# A nanobody against HypC

The target is the bacterial hydrogenase maturation factor HypC.

Target sequence: MCLGIPGRIVEISDPTRKLATIDVAGVRREVNVMCIEGDAPLDTLVGAWVLIHVGFAMSRIDEEEARATLDILAQMGEAEDEVAAMRASERMLGAER

Starting nanobody, numbered sequentially along its chain: QVQLQESGGGLVQPGGSLTLSCAASGYTKGTFFDGWFRQAPGKENEGVAAILVSIGFTTYADSVKGRFTISRDNAKDTVYLRMNSLKPEDTAIYYCASKSRSEGNSGFKSYWGQGTQVTVSS

In silico complex, binder last:
């Protein structure tokens, strides 16, 4: 089982299919939020931080937990490569290799 | 507020196996991640494996994927690194680390053990 990548929900793109648009280090992608759905309407998830694994938001986290996750991923190298690739498309990390 | 103690290091032949343990004590309720790091002579400290305490998600460095397994016993606040198919390049001091909130504080700090030597040699 792999560690999830943190991202922030920016909108609910398809409430019927439980899909949300997530911002992962400035890169947008669509994920399923059924695993973190509660009793409240789905749009109350907008602005929440989540851990993303295999196209699903698996856990709701706070901003400090998101930062801690990014720190560990950077220290492991492999998740750092994925994050660095996303950051490179935003020119923030384009100086590496 | 968290104290970490590694054990289980030693000398092992190439292809052998070893399991490291890291027992946490003190205020452990704030722990978010546990991880293993290593430092070989003349090299920078590198991450080996980490586990998210709440849901058990794991990550590994490429160099150890398929050979090493991190796990956690939440009742004992103990994290393990089972190392199989060991190679001479795995020789290093292995450190456990925790990313934890202290009691009454929302900020994370990193806590480190003192390290345990693993030597893979004929």
């Amino acid at each position: 089982m792999c560690l999830g990548i943190p991202g922030r929900i920016v909108e609910i793109s398809d409430p019927t299919r439980k899909l949300a648009t997530i911002d992962v280090a400035g890169v947008r992608r669509e994920v399923n939020v059924m695993c973190i759905e509660g009793d409240a309407p789905l749009d109350t998830l907008v602005g929440a931080w989540v851990l993303i694994h295999v196209g699903f938001a698996m856990s709701r986290i706070d901003e400090e937990e998101a930062r801690a996750t990014l720190d560990i991923l950077a220290q492991m190298g492999e998740a750092e490569d994925e994050v660095a690739a996303m950051r490179a498309s935003e020119r923030m990390l384009g100086a590496e290799r | 507020q968290v104290q970490l103690q590694e054990s289980g290091g030693g000398l092992v032949q190439p292809g052998g196996s070893l399991t490291l343990s890291c027992a946490a004590s003190g205020y452990t309720k704030g722990t978010f991640f546990d991880g293993w790091f290593r430092q070989a002579p003349g090299k920078e400290n590198e991450g080996v494996a980490a586990i998210l305490v709440s849901i058990g998600f794991t990550t590994y460095a490429d160099s150890v994927k398929g050979r090493f397994t991190i796990s956690r016993d939440n009742a004992k606040d103990t994290v393990y690194l089972r190392m199989n198919s060991l190679k001479p390049e795995d020789t290093a001091i292995y450190y456990c680390a925790s990313k934890s909130r202290s009691e009454g504080n929302s900020g994370f700090k990193s806590y480190w053990g003192q390290g345990t030597q693993v030597t893979v040699s004929s």

All structures and binding effects described here are computed predictions, not laboratory measurements.

## CDR3 and CDR1

The starting nanobody, our initial template, has no reliable modelled pose, so its CDR3 residues Arg101 and Gly107 have no assignable partners. Under p.Arg101Lys/p.Gly107Ile, predicted binding is worse. The pose remains unsettled, leaving no contacts to explain the decline.

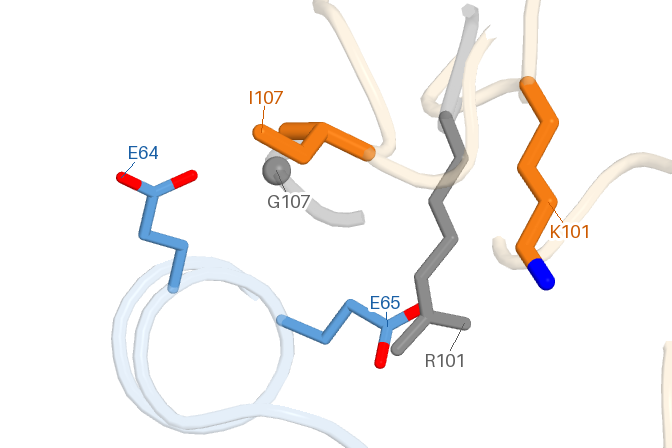
Binder p.Arg101Lys/p.Gly107Ile near target Glu64 and Glu65, with the old binder laid onto the new pose, old side chains gray, new ones orange and target residues blue. These views use one predicted model apiece and draw its polar contacts as dashes; the text counts only contacts that most of the models share.

The mutations p.Phe32Lys/p.Phe108Asn replace two aromatics, in CDR1 and CDR3, also without known partners. This binder is predicted to engage the target less tightly than the template. Again there is no dependable pose to interpret.

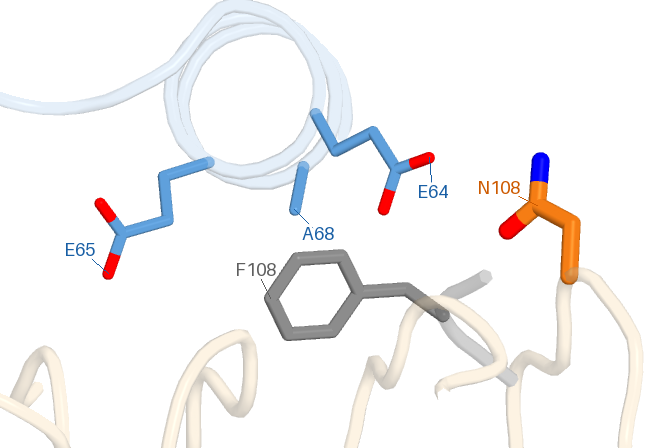
Binder p.Phe108Asn with target Glu64, Glu65 and Ala68.

In p.Asn105Pro/p.Phe108Leu, both mutations fall in the still unplaced CDR3. Predicted affinity rises, and this variant becomes the template. A pose emerges in which Leu108 rests against target Glu64 and Glu65, while Pro105 makes no consistent contact. Proline may stiffen the loop and leucine may fit better, but their contributions cannot be separated.

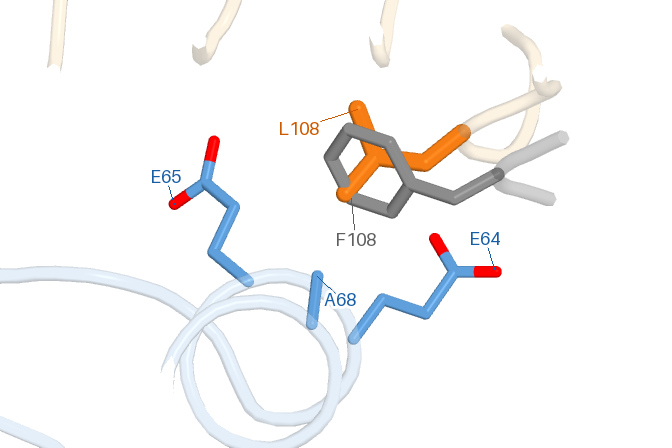
Binder p.Phe108Leu with target Glu64, Glu65 and Ala68.

CDR3 Lys99, which lies against target Ala68, is changed by p.Lys99Val. The variant shows greatly reduced predicted binding, and the pose becomes uncertain. Short, branched valine probably cannot match the reach of lysine, although the lost charge could also matter.

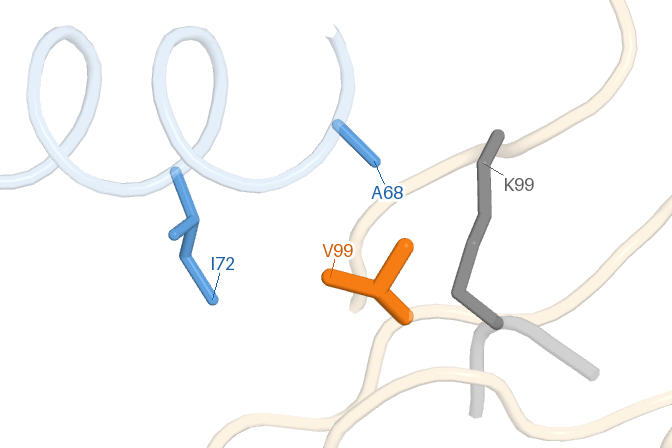
Binder p.Lys99Val with target Ala68 and Ile72.

## Around target Ile72 and the neighbouring strands

CDR1 Phe33 touches target Ala68 and Ile72, and CDR2 Ile55 touches target Ser59. Under p.Phe33Tyr/p.Ile55Val, predicted binding is better, and both mutations join the template. Tyr33 keeps the ring's contacts, while Val55 only grazes target Leu51 and Ser59. These modest differences do not explain the gain.

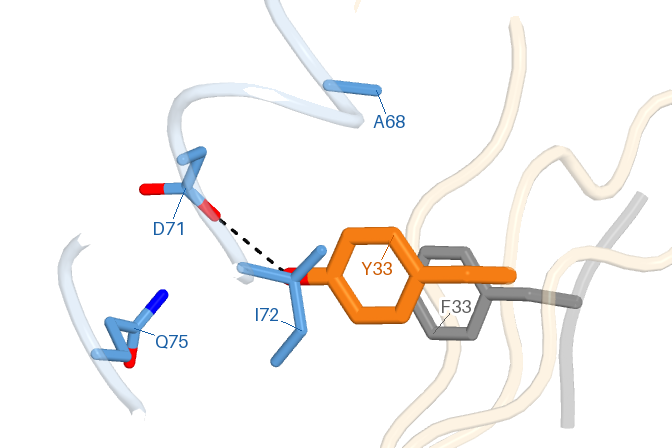
Binder p.Phe33Tyr with target Ala68, Asp71, Ile72 and Gln75.

The pair p.Phe57Pro/p.Gly107Asp alters CDR2 Phe57, which contacts target Gly4, His53 and Met58, and Gly107, which skims target Glu64. This binder is expected to hold the target less tightly than the template. Pro57 reaches only target Leu3, and Asp107 remains at the fringe of Glu64. Losing the ring's broad surface is a plausible cause, as is adding an acid beside an acidic helix.

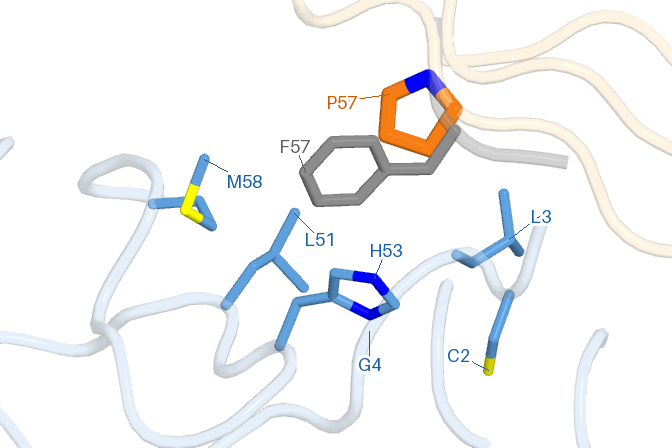
Binder p.Phe57Pro with target Leu3, Gly4, His53 and Met58.

The mutation p.Lys109Trp replaces a CDR3 residue that has no stable partner. Predicted affinity goes up, and the template takes on Trp109. Its ring settles against target Ile72 and the pose shifts. Binder Tyr33 now touches and hydrogen-bonds to target Thr69, and binder Leu52 meets target Glu65. Meanwhile, binder Phe37 leaves Ile72, and Phe57 leaves His53 and Met58. Covering the hydrophobic isoleucine with a large ring, together with this reseating, likely outweighs the losses.

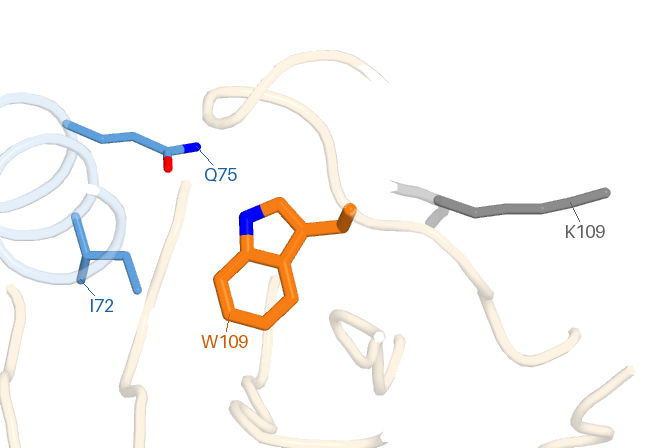
Binder p.Lys109Trp with target Ile72 and Gln75, the old binder laid onto the new pose.

## Along the target helix from Glu64 to Asp71

Binder Tyr33 now spans target Ala68, Thr69 and Ile72, and CDR3 Ser106 hydrogen-bonds to target Asp71. The p.Tyr33Asn/p.Ser106Asn variant shows sharply reduced predicted binding and has no reliable pose. Asparagine can form hydrogen bonds but cannot supply a ring's packing surface; the change at 106 may also contribute.

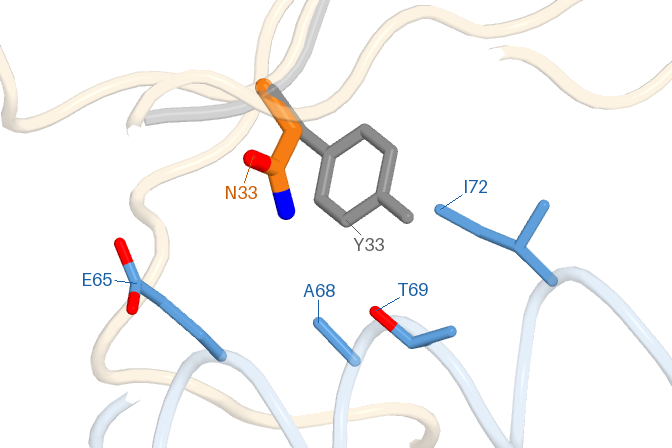
Binder p.Tyr33Asn with target Glu65, Ala68, Thr69 and Ile72, the variant laid onto the earlier pose.

CDR2 Leu52 lies against target Glu65, while binder Arg101 forms salt bridges with target Asp62, Glu64 and Glu65. Under p.Leu52Tyr/p.Arg101Asn, predicted binding is far worse, and the model cannot place the binder confidently. Neutral asparagine gives up the charge suited to this acidic cluster, and tyrosine may fit leucine's site poorly. Either could be responsible.

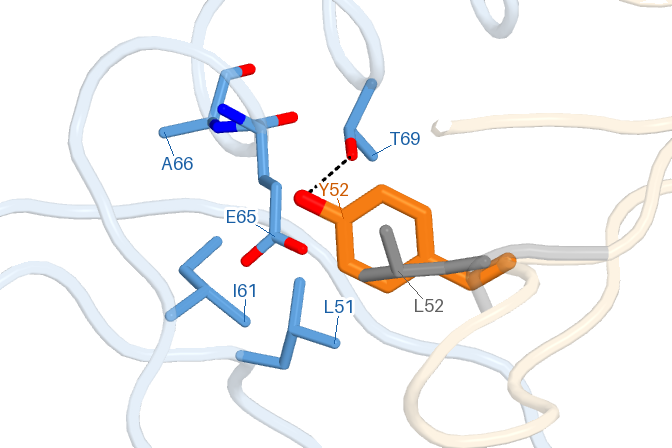
Binder p.Leu52Tyr with target Leu51, Ile61, Glu65 and Thr69.

The pair p.Tyr33Glu/p.Gly107Thr changes the same helix-facing tyrosine and a glycine whose backbone now hydrogen-bonds to target Asp71. This binder is predicted to engage the target much less tightly than the template, and its pose is unresolved. Glutamate would bring a charge to a largely nonpolar patch, while branched threonine might strain the loop.

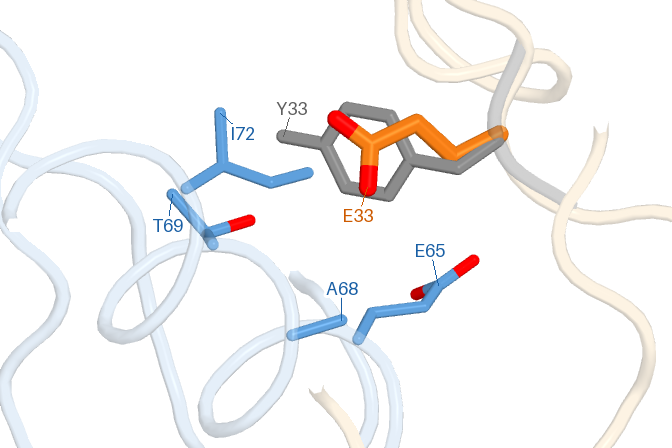
Binder p.Tyr33Glu with target Glu65, Ala68, Thr69 and Ile72, the variant laid onto the earlier pose.

CDR3 Ser102 and Gly107 make backbone hydrogen bonds to target Glu64 and Asp71, respectively. With p.Ser102Arg/p.Gly107Lys, predicted affinity increases, and both mutations are carried forward. The two bonds survive, and Lys107 adds packing and a salt bridge with Asp71. Binder Lys99 gains contact with target Ile72, and Ser106 with target Arg67, while binder Asp62 loses an unfavorable approach to target Glu78. Added positive charge plausibly suits this acidic surface, but neither mutation can be credited alone.

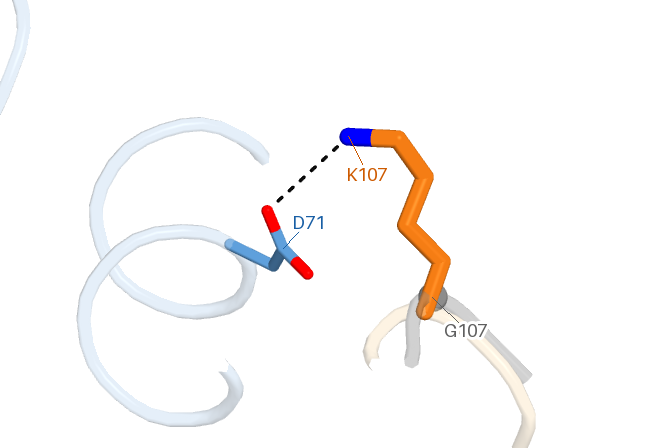
Binder p.Gly107Lys with target Asp71.

The mutations p.Tyr33His/p.Ser106Asp affect the tyrosine on target Ala68, Thr69 and Ile72 and the serine that touches target Arg67 and bonds to Asp71. The variant shows much weaker predicted binding, with no trustworthy pose. Histidine's smaller, more polar ring may cover the patch poorly, and Asp106 could repel Asp71.

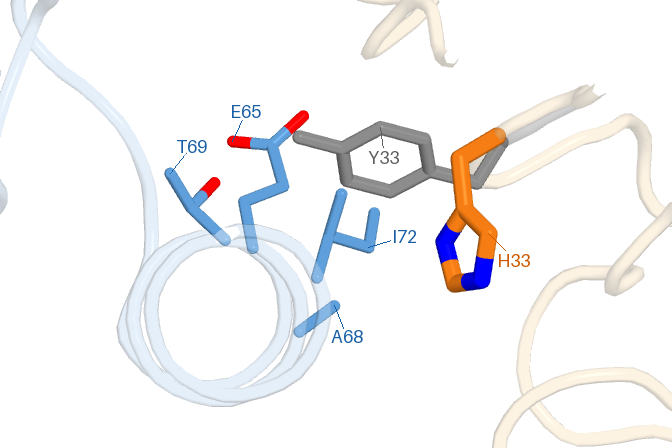
Binder p.Tyr33His with target Glu65, Ala68, Thr69 and Ile72.

Binder Phe32 covers target Glu64, Glu65 and Ala68, and Lys107 holds target Asp71. Under p.Phe32Ala/p.Lys107Arg, predicted binding is far worse. Ala32 has no lasting contact, and Arg107 merely brushes target Asp71, Ala74 and Gln75. Binder Arg102 and Ser106 lose their hydrogen bonds, and binder Asp62 again nears target Glu78; a new bond from Trp109 to target Gln75 does not compensate. Removing the ring may unseat CDR3, though arginine could also disturb it.

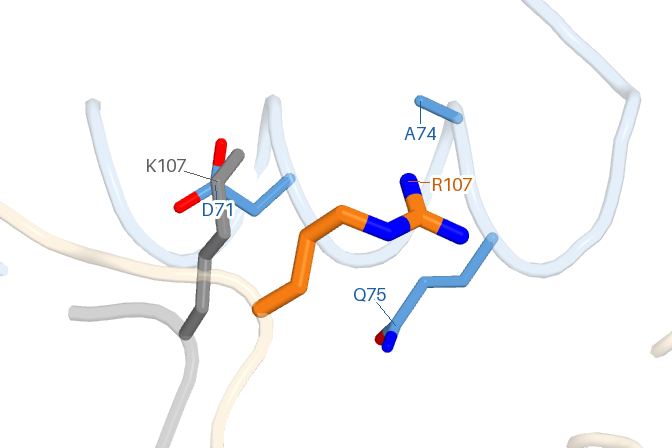
Binder p.Lys107Arg with target Asp71, Ala74 and Gln75.

## CDR2 and the contacts at target Asp71

The pair p.Thr59His/p.Ser106Thr alters CDR2 Thr59, which touches target Ile72, Leu73 and Met76, and the serine beside Arg67 and Asp71. This binder is expected to grip less tightly than the template. His59 loses Met76, Thr106 has no steady partner, and binder Asp62 approaches the like-charged target Glu78. Threonine retains a hydroxyl, so its failure to keep the bond suggests that geometry matters at 106.

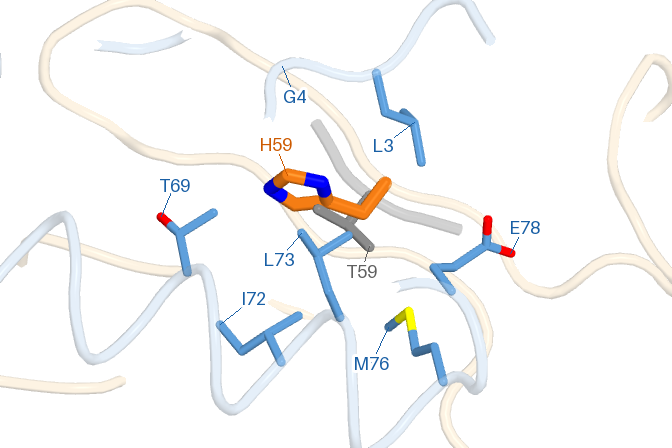
Binder p.Thr59His with target Ile72, Leu73, Met76 and Glu78.

The mutation p.Leu52Ile swaps the leucine against target Glu65 for its isomer. Predicted affinity falls steeply, and the pose is no longer dependable. Since size and hydrophobicity hardly change, shape is the likely cause: isoleucine branches closer to the backbone.

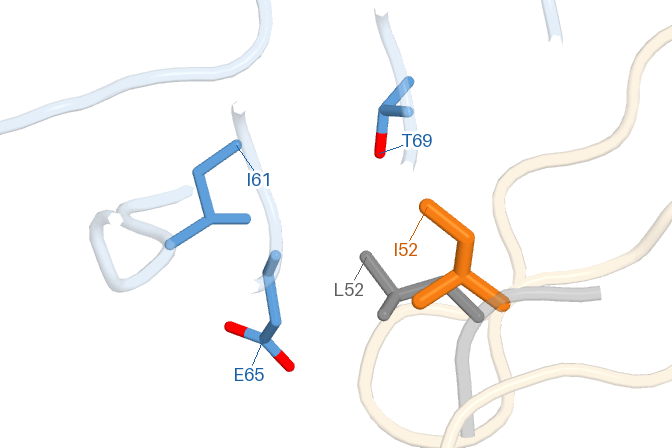
Binder p.Leu52Ile with target Ile61, Glu65 and Thr69.

Binder Phe57 now rests on target Gly4, Leu51 and Thr69, while Ser106 keeps its contacts with Arg67 and Asp71. The p.Phe57Glu/p.Ser106Trp variant shows reduced predicted binding. Glu57 touches target Met1 and Leu3 and hydrogen-bonds to His53 and the Gly4 backbone, and Trp109 bonds to target Gln75. However, Trp106 finds no stable partner, and binder Arg102 and Lys107 lose their backbone bonds. The new polar contacts apparently cannot repay the lost ring and loosened CDR3.

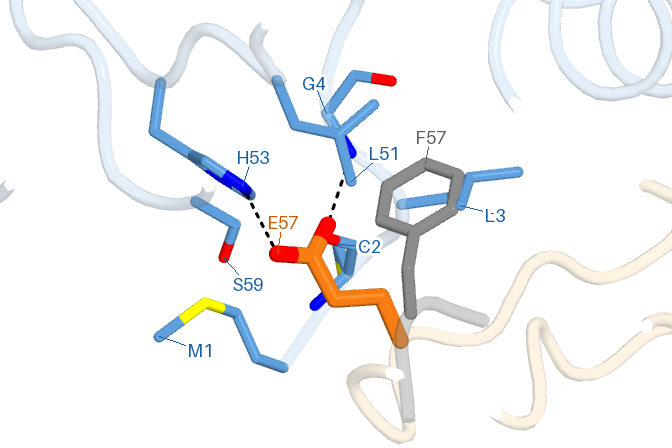
Binder p.Phe57Glu with target Met1, Leu3, Gly4 and His53.

The mutation p.Lys107Glu reverses the charge of the residue salt-bridged to target Asp71. Under this change, predicted binding is essentially unaffected, and the template keeps lysine. Glu107 preserves the backbone bond and packing despite facing a like charge, and binder Asp62 again nears target Glu78. The salt bridge therefore seems to matter little, and the retained contacts may matter more.

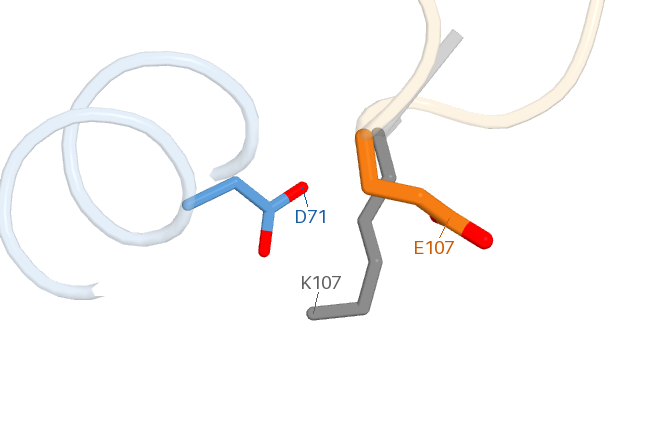
Binder p.Lys107Glu with target Asp71.

## The whole interface

The best design carries p.Phe33Tyr/p.Ile55Val/p.Ser102Arg/p.Asn105Pro/p.Gly107Lys/p.Phe108Leu/p.Lys109Trp. It is predicted to bind far better than the starting nanobody, with moderate confidence in the modelled interface.

Final sequence: QVQLQESGGGLVQPGGSLTLSCAASGYTKGTFYDGWFRQAPGKENEGVAAILVSVGFTTYADSVKGRFTISRDNAKDTVYLRMNSLKPEDTAIYYCASKSRREGPSKLWSYWGQGTQVTVSS

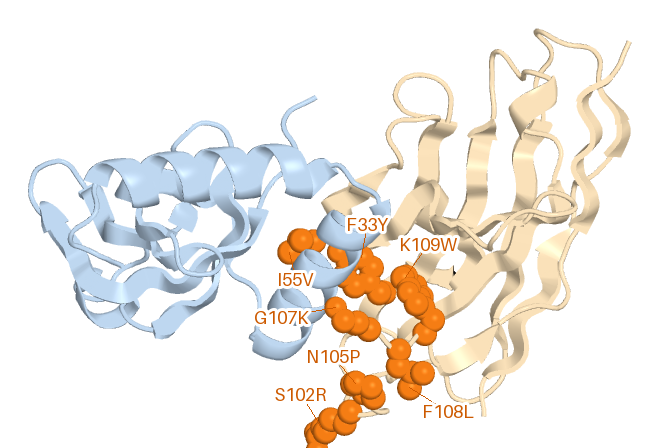
The final complex, with the target pale blue, the binder pale orange and side chains that differ from the start as orange spheres.

The predictions favor a binder that covers the nonpolar face of the target helix around Ala68 and Ile72. Large aromatics at binder positions 32, 33 and 109 and a long lysine at 99 provide that cover. In CDR2, Leu52 fits against target Glu65, Phe57 extends toward Gly4 and Leu51, and compact Thr59 meets Ile72, Leu73 and Met76.

Polar contacts surround this core. Binder Arg101 complements target Asp62, Glu64 and Glu65, binder Ser54 bonds to target Glu65, and framework Lys65 pairs with target Glu78. A small serine at 106 and the backbone at 102 and 107 hold CDR3 to target Asp71 and Glu64, with either lysine or glutamate tolerated at 107.

The clearest changes to avoid are valine at 99 and isoleucine at 52, each tested alone. Paired mutations also argue, less directly, against removing the rings at 32 and 57, placing smaller polar residues at 33, replacing Arg101, or enlarging residues 59 and 106.